Scientist: The target is the CRISPR type III-B/RAMP module-associated protein Cmr5 from Exiguobacterium.

Target sequence: MNTLHSIDQLRAGFSYDAIQIAKESSAKQSEVKSYIKKMPLLIKTNGLAQTLAFYRAKGTGSKSYQIVYEMLSTWFRAETPFKMMTTEDGFLEQVIRLDTRQYMLLTDETILLLNWLRRFADIELKKEG

Starting minibinder: QLSPSDAAEALRRALRDAVDQGESVDELFNILPRFLRRGPSFDRRALIRAFLAFMFDDFVERR

The predicted pose of the binder on its target:
């Protein structure tokens, strides 16, 4: 018997696991939560590629920014409908080269995933302290 | 056929070998899809969880 899951169920499952693993990591939970919650507005204001570049750059000195960038990179490499992300190029580099239609679809998908990540971050991660 | 835990351990080994060989972070991310394409669908969650745990681990993070 085959079990089918909607992509939204896959987002929820992935987001739950990513937050649980971040909770078990050495990252500062309040920072991870904050950076997840801020990201949708940054994407809407500055666009997907510029926001990813910002998070990757900050990630060189901040595990919390790095973890959030890595959650997105992992999602797009794991989920089958986004197979263009299986090339050898880095996540940001691939995003930069997308045509307009693909870029907009990836932006929408990122917002949908961040909504689930935010919900589980609110449940599982410590508040700002 | 590998169990989910055996598949996750094989992935961890491949990632550790890649780190030991000085592979870039982007190359580590490319290892995950290779395992996902070859394994049974029931392995997917275990592989994704193992990958995330590896990448979030301080021991393997670049300092």
């Amino acid at each position: 018997m085959n079990t089918l899951h909607s992509i939204d169920q896959l987002r929820a499952g992935f987001s739950y696991d990513a937050i649980q693993i971040a909770k078990e990591s050495s990252a500062k939970q309040s920072e991870v939560k904050s950076y997840i919650k801020k990201m949708p507005l940054l994407i809407k204001t500055n666009g997907l590629a510029q926001t990813l570049a910002f998070y990757r750059a900050k990630g060189t000195g901040s595990k919390s920014y790095q973890i959030v960038y890595e959650m997105l990179s992992t999602w797009f490499r794991a989920e089958t409908p986004f197979k263009m992300m299986t090339t050898e190029d880095g996540f940001l580099e691939q995003v930069i080269r997308l045509d307009t239609r693909q870029y907009m679809l990836l932006t929408d998908e990122t917002i949908l995933l961040l909504n689930w990540l935010r919900r589980f971050a609110d449940i599982e991660l410590k508040k700002e302290g | 056929q590998l169990s989910p835990s055996d598949a996750a351990e094989a992935l961890r080994r491949a990632l550790r070998d890649a780190v030991d060989q000085g592979e870039s972070v982007d190359e580590l991310f490319n290892i995950l899809p290779r395992f996902l394409r070859r394994g049974p669908s029931f392995d997917r969650r275990a592989l994704i969880r193992a990958f995330l745990a590896f990448m979030f681990d301080d021991f393997v993070e670049r300092r």

All structures and binding changes here come from computer predictions, with nothing measured in the lab.

How would R45W+R63M change the binder's engagement with the target?

Colleague: Predicted engagement weakens sharply, and the binder has no reliable placement. Its Arg45, on helix 3, forms a salt bridge with the target's Asp17, which tryptophan cannot replace. That loss is a plausible cause, though the simultaneous replacement of Arg63 at the binder's tail may contribute.

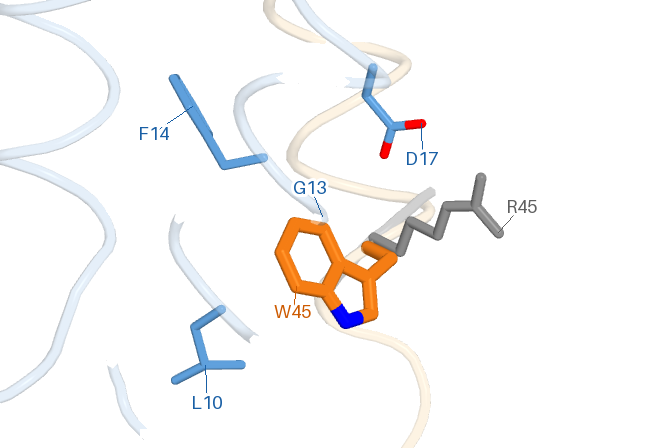
R45W near the target's Phe14 and Asp17, with the old side chain gray, the new one orange and target residues blue. Throughout, dashed lines are the polar contacts of just the one model drawn; some don't hold up in repeat predictions, and the text doesn't count them.

Scientist: Does binding rise after R37D+R44I?

Colleague: No, it is predicted to fall steeply, leaving the binding mode uncertain. The binder's loop residue Arg37 only grazes the target's Thr86, but Arg44 on helix 3 hydrogen-bonds to the backbone of the target's Ala78. Isoleucine's side chain cannot do that, and R37D reverses a charge, so either could be responsible.

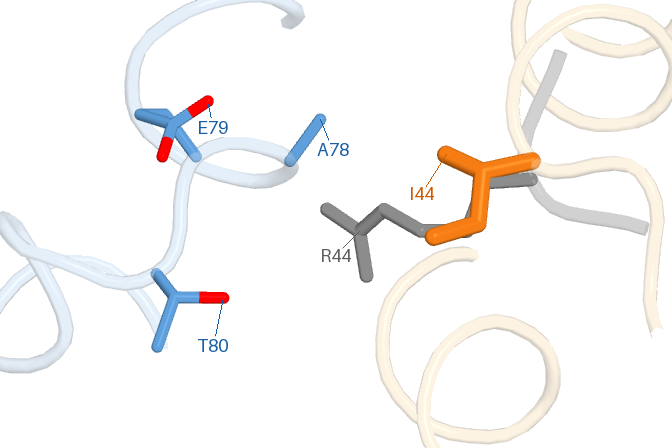
R44I, overlaid on the earlier pose, near the target's Ala78, Glu79 and Thr80.

Scientist: Is L32W+L36I favourable or unfavourable for binding?

Colleague: Favourable in the prediction, and this becomes the running best. On the binder's helix 2, Leu32 only brushes the target's Thr74 and Ala78. Tryptophan rests against Ala78 and hydrogen-bonds to its backbone, while the binder's loop position 36 gives up its contact there. The binder's Asp26 also gains a salt bridge with the target's Arg77. The large ring with its NH donor looks useful, but this step cannot separate the replacements.

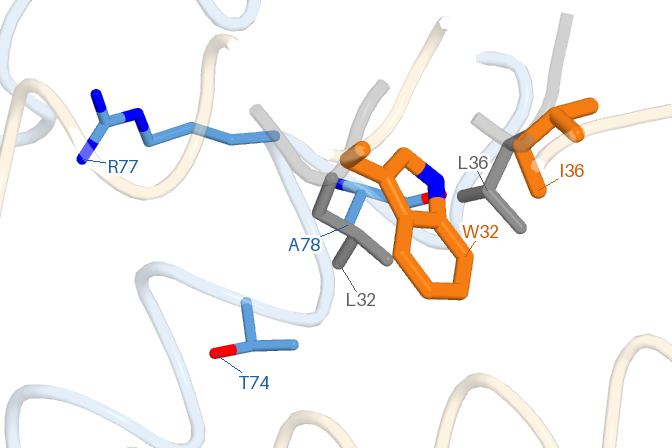
L32W+L36I near the target's Thr74, Arg77 and Ala78.

Scientist: P33Q: good idea or bad idea for binding?

Colleague: Bad idea; predicted binding drops a long way. Proline and glutamine both touch the target's Thr87 from helix 2, but the binder's Asp26 loses a backbone hydrogen bond with the target's Arg77. Proline's rigid ring may shape this helix in a way that positions its neighbours.

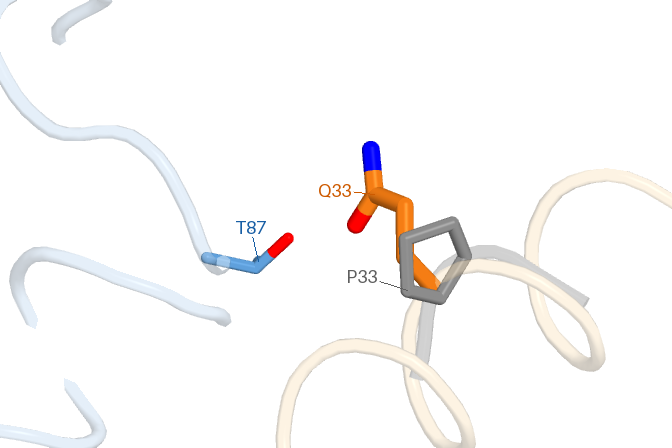
P33Q beside the target's Thr87.

Scientist: What would L52F+R63Q do to engagement?

Colleague: It should weaken greatly, as no dependable complex is predicted. The binder's Leu52, on helix 3, nestles among the target's Phe14, Ala18, Ile21 and Thr74. A rigid aromatic ring may fit that largely nonpolar pocket poorly, although the change at the binder's tail clouds the attribution.

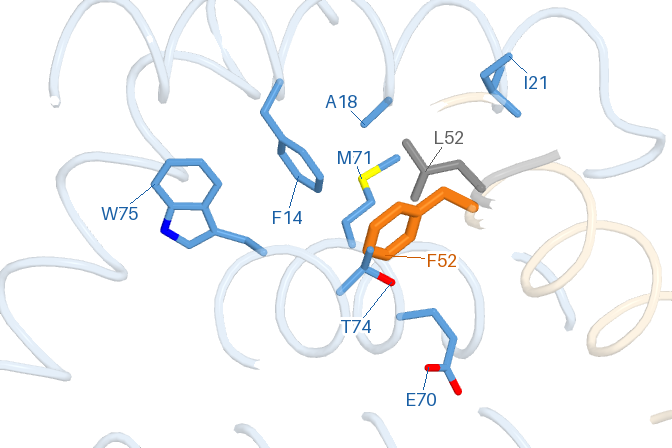
L52F, overlaid on the earlier pose, among the target's Phe14, Ala18, Ile21 and Thr74.

Scientist: Does binding go up with R63N alone?

Colleague: No, predicted binding falls. The binder's Arg63 just skims the target's Thr60, and asparagine makes no lasting contact. Nearby, the binder's Met55 and Val60 lose backbone hydrogen bonds with the target's Lys63, and its Asp58 lets go of the target's Ser26. The effect may be indirect, through the tail's arrangement.

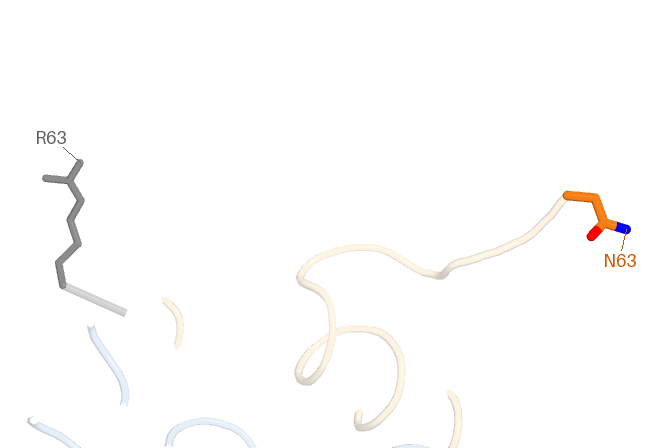
R63N, with the old binder overlaid on the new pose and no target residue close enough to draw.

Scientist: Would you call D58E favourable or unfavourable?

Colleague: Strongly unfavourable, as modelled. Asp58, in the binder's tail, hydrogen-bonds to the target's Ser26. Glutamate keeps the charge but loses that bond, and several backbone hydrogen bonds with the target's Lys63 and Gln66 go too. The extra methylene probably puts the carboxylate out of position.

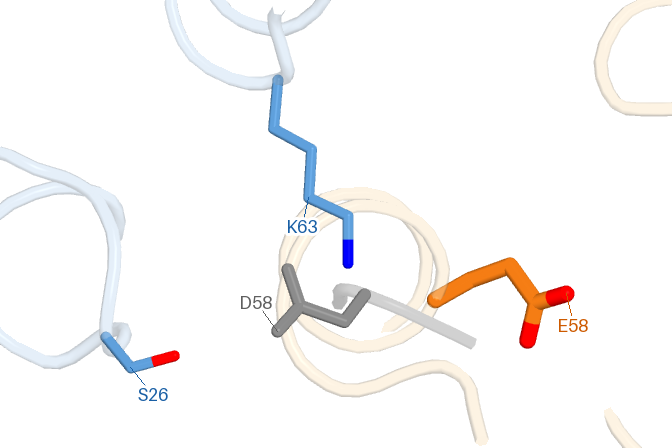
D58E near the target's Ser26 and Lys63.

Scientist: Is L52Y a good idea or a bad one?

Colleague: A bad one; expected binding plunges, and the binder finds no convincing position. This time its Leu52 changes alone. As with phenylalanine, I infer that the pocket between the target's Phe14, Ala18, Ile21 and Thr74 suits a branched aliphatic side chain better than a ring.

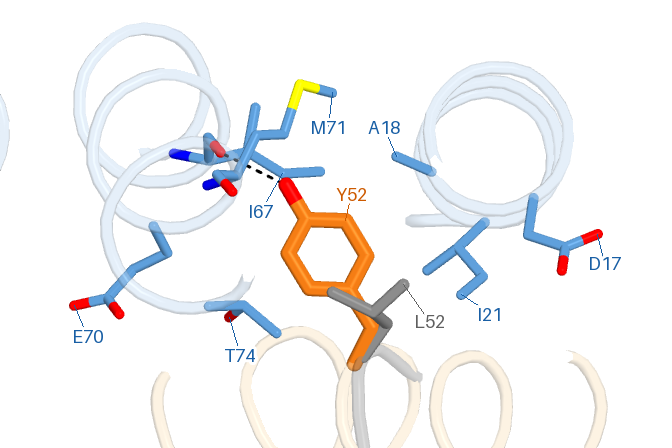
L52Y near the target's Ala18, Ile21, Met71 and Thr74.

Scientist: How would P40L+L52E change engagement?

Colleague: It weakens drastically in the prediction, again without a trustworthy placement. Glutamate at binder position 52 would bring a charge into the pocket that leucine fills, which is usually costly. The binder's Pro40 has no regular target contact, but replacing it could also disturb its loop.

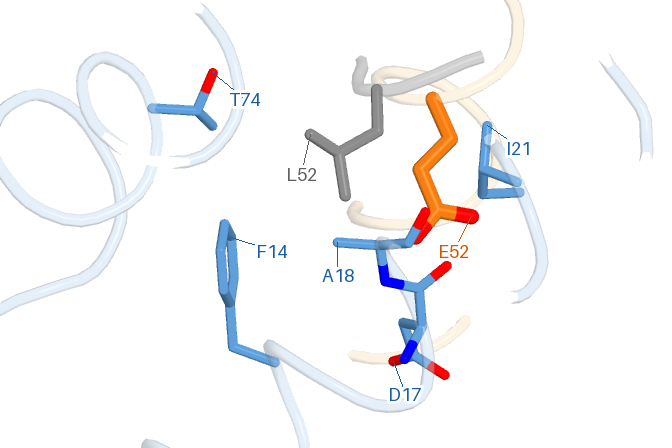
L52E, overlaid on the earlier pose, near the target's Phe14, Asp17, Ala18 and Ile21.

Scientist: Does binding rise after V25S+W32L?

Colleague: No, it is computed to fall. Both sit on the binder's helix 2. Serine gives up valine's faint contact with the target's Gln66 and Glu70, while leucine loses tryptophan's hydrogen bond and close fit at the target's Ala78. That is consistent with a useful tryptophan, though serine may share the blame.

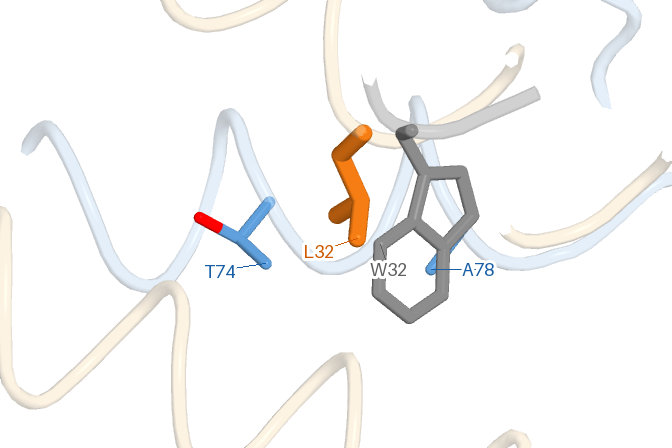
W32L near the target's Thr74 and Ala78.

Scientist: Is D58A favourable or unfavourable?

Colleague: Very unfavourable, by prediction. Alanine cannot keep the hydrogen bond to the target's Ser26, and the binder's Met55, Asp57 and Val60 lose backbone hydrogen bonds with the target's Lys63. Together with glutamate, this suggests that the tail relies on both aspartate's polar group and its length.

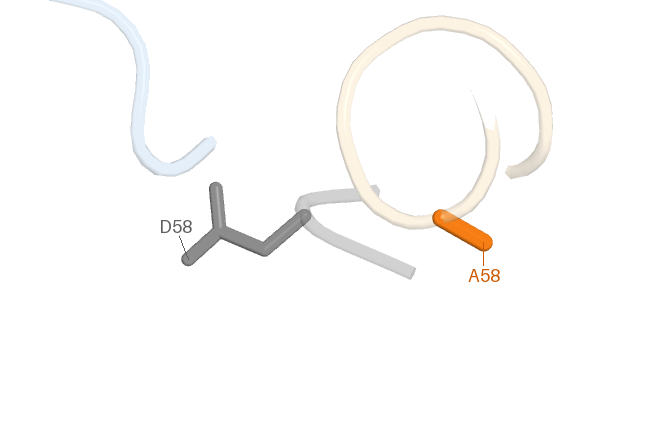
D58A, with the old binder overlaid on the new pose and no target residue close enough to draw.

Scientist: Good idea or bad idea for binding, A53L?

Colleague: Bad idea; modelled binding drops heavily and the docking becomes uncertain. The binder's Ala53, on helix 3, lies against the target's Ile21. Leucine might seem a natural partner for that nonpolar side chain, and the contacts don't explain the result.

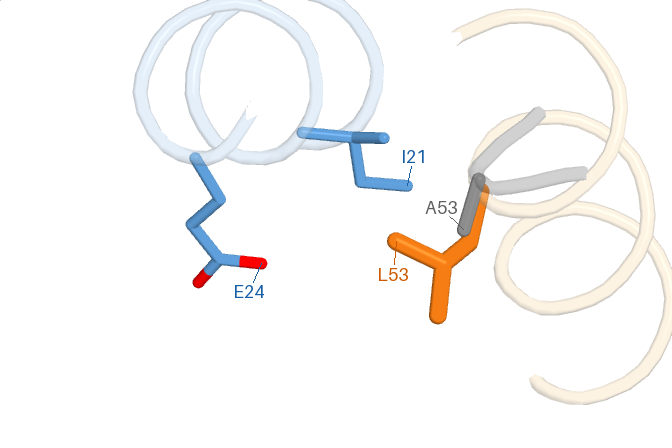
A53L near the target's Ile21 and Glu24.

Scientist: How would F29Y affect engagement?

Colleague: It strengthens predicted engagement and joins L32W+L36I in the running best. The binder's Phe29, on helix 2, lies against the target's Ser73, Thr74, Arg77 and Thr87. Tyrosine keeps those contacts and adds hydrogen bonds to Glu70, Ser73 and Thr74, so its hydroxyl seems to satisfy polar groups that phenylalanine leaves unused. The binder's Asp26 also gains a salt bridge with the target's Arg56.

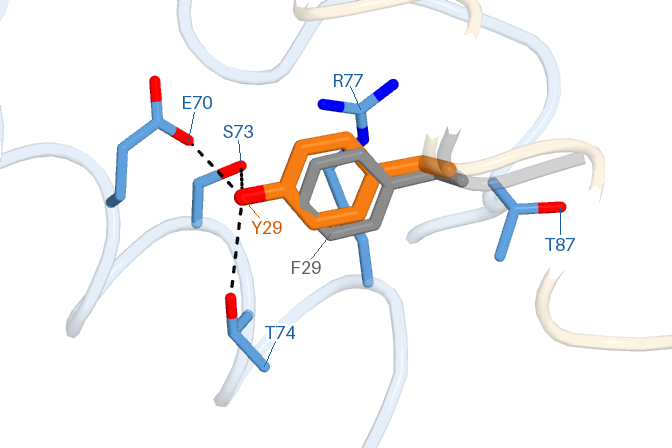
F29Y among the target's Glu70, Ser73, Thr74, Arg77 and Thr87.

Scientist: With that tyrosine in place, does P33Q raise binding?

Colleague: No, predicted binding again falls sharply. Glutamine now hydrogen-bonds to the target's Thr87, but the binder's Asp26 loses its salt bridge with the target's Arg56 and its backbone hydrogen bond with Arg77. A local gain apparently cannot make up for disturbing the rest of helix 2.

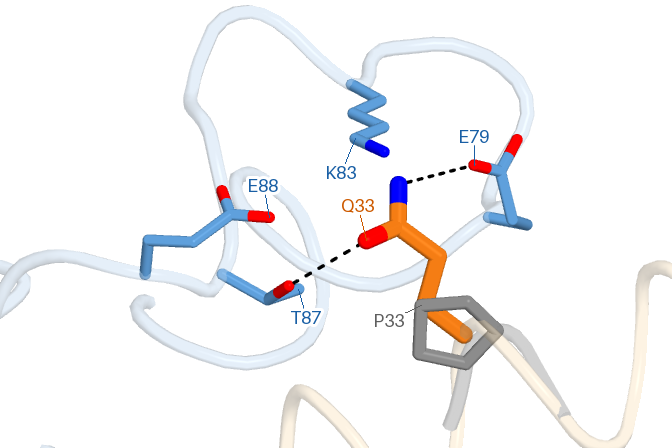
P33Q near the target's Thr87 and Glu88.

Scientist: Is A53R+R63N favourable or unfavourable?

Colleague: Neither; it looks neutral in the prediction, so the running best stays. The binder's Arg53 keeps contact with the target's Ile21 and adds a salt bridge to Glu24, while the binder's Asn63 grazes the target's Thr60 as arginine does. The bridge might offset a cost from R63N, but neither replacement is isolated in this background. Evidently size alone doesn't explain leucine's result at position 53.

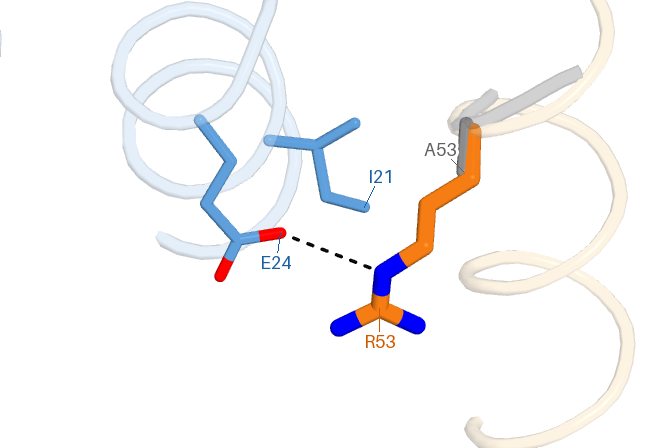
A53R near the target's Ile21 and Glu24.

Scientist: V60L: good or bad for binding?

Colleague: Bad; expected binding drops. Val60, in the binder's tail, makes backbone hydrogen bonds with the target's Lys63 and Gln66, whereas leucine only brushes Lys63 and Ile67. Valine's compact, branched shape may hold the backbone where those bonds can form.

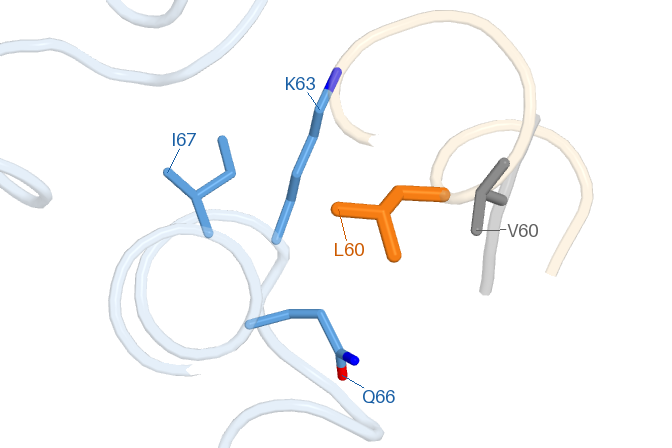
V60L near the target's Lys63, Gln66 and Ile67.

Scientist: What does W32L alone do to engagement?

Colleague: It weakens it in the prediction. Leucine still touches the target's Ala78 but cannot hydrogen-bond to its backbone, and the binder's Asp26 loses its salt bridge with the target's Arg56. This isolates a benefit from tryptophan, which probably helps seat helix 2.

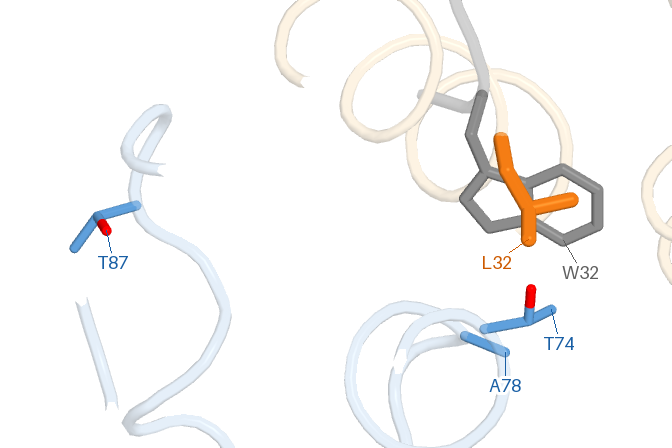
W32L near the target's Thr74, Ala78 and Thr87.

Scientist: Does binding rise after V60A+R63N?

Colleague: No, modelled binding falls. The binder's Ala60 loses valine's backbone hydrogen bonds with the target's Lys63 and Gln66, and its Asn63 has no stable partner. The binder's Asp57 also takes over from Asp58 at the target's Ser26. The tail appears to rearrange, and either replacement could drive that.

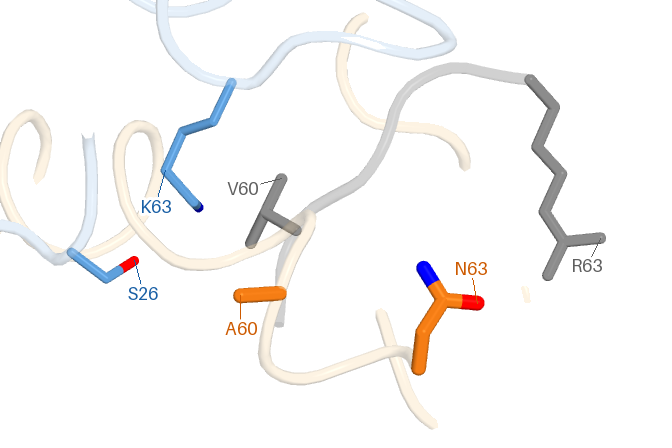
V60A+R63N near the target's Ser26 and Lys63, with the old binder overlaid on the new pose.

Scientist: Is V25I+F59I favourable or unfavourable?

Colleague: Neither; predicted binding holds about steady, and the pair isn't kept. The binder's Ile25 sits against the target's Glu70. In the binder's tail, Phe59 has no consistent contact, whereas isoleucine meets the target's Lys63, Gln66, Ile67 and Glu70. However, the binder shifts, and its Asp26 loses the salt bridge with the target's Arg56, so gains and losses may cancel.

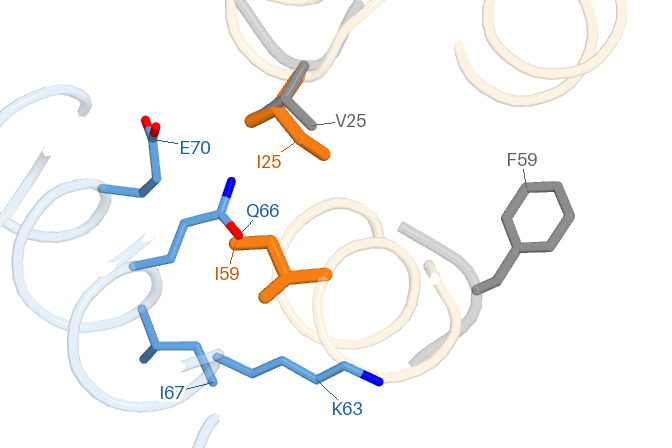
V25I+F59I near the target's Lys63, Gln66, Ile67 and Glu70, with the old binder overlaid on the new pose.

Scientist: Which design comes out best overall?

Colleague: The one carrying F29Y+L32W+L36I. It is predicted to bind better than the starting design, with a confidently modelled interface.

Its sequence: QLSPSDAAEALRRALRDAVDQGESVDELYNIWPRFIRRGPSFDRRALIRAFLAFMFDDFVERR

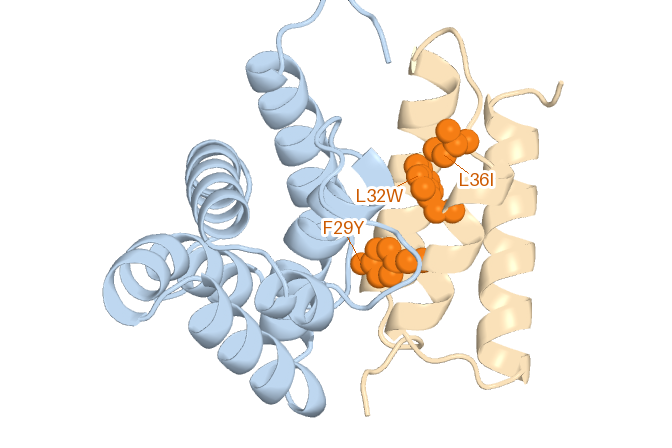
The whole final complex, with the target pale blue, the binder pale orange and side chains that differ from the start as orange spheres.

Scientist: So what does this target want from a binder?

Colleague: On the binder's helix 2, the predictions favour aromatic side chains that also hydrogen-bond: Tyr29 for the target's Glu70, Ser73 and Thr74, and Trp32 for the backbone of its Ala78. They also favour the binder's Pro33 over glutamine, and its Asp26 paired with the target's Arg56 and Arg77.

On helix 3, they favour Leu52 in the target's pocket around Phe14, Ala18 and Ile21, within a nonpolar face that includes the binder's Ile48, Phe51 and Phe56, none of them varied here. The binder's Arg45 and Arg49 pair with the target's Asp17, and its Arg44 with Glu79, though no step isolates their value. In the binder's tail, the predictions favour Asp58 for the target's Ser26, and Val60 for backbone bonding with the target's Lys63 and Gln66.

They argue against rings or a negative charge at binder position 52, leucine at 53, and even conservative replacements at 58 and 60. A new contact seems most worthwhile when the existing ones stay in place.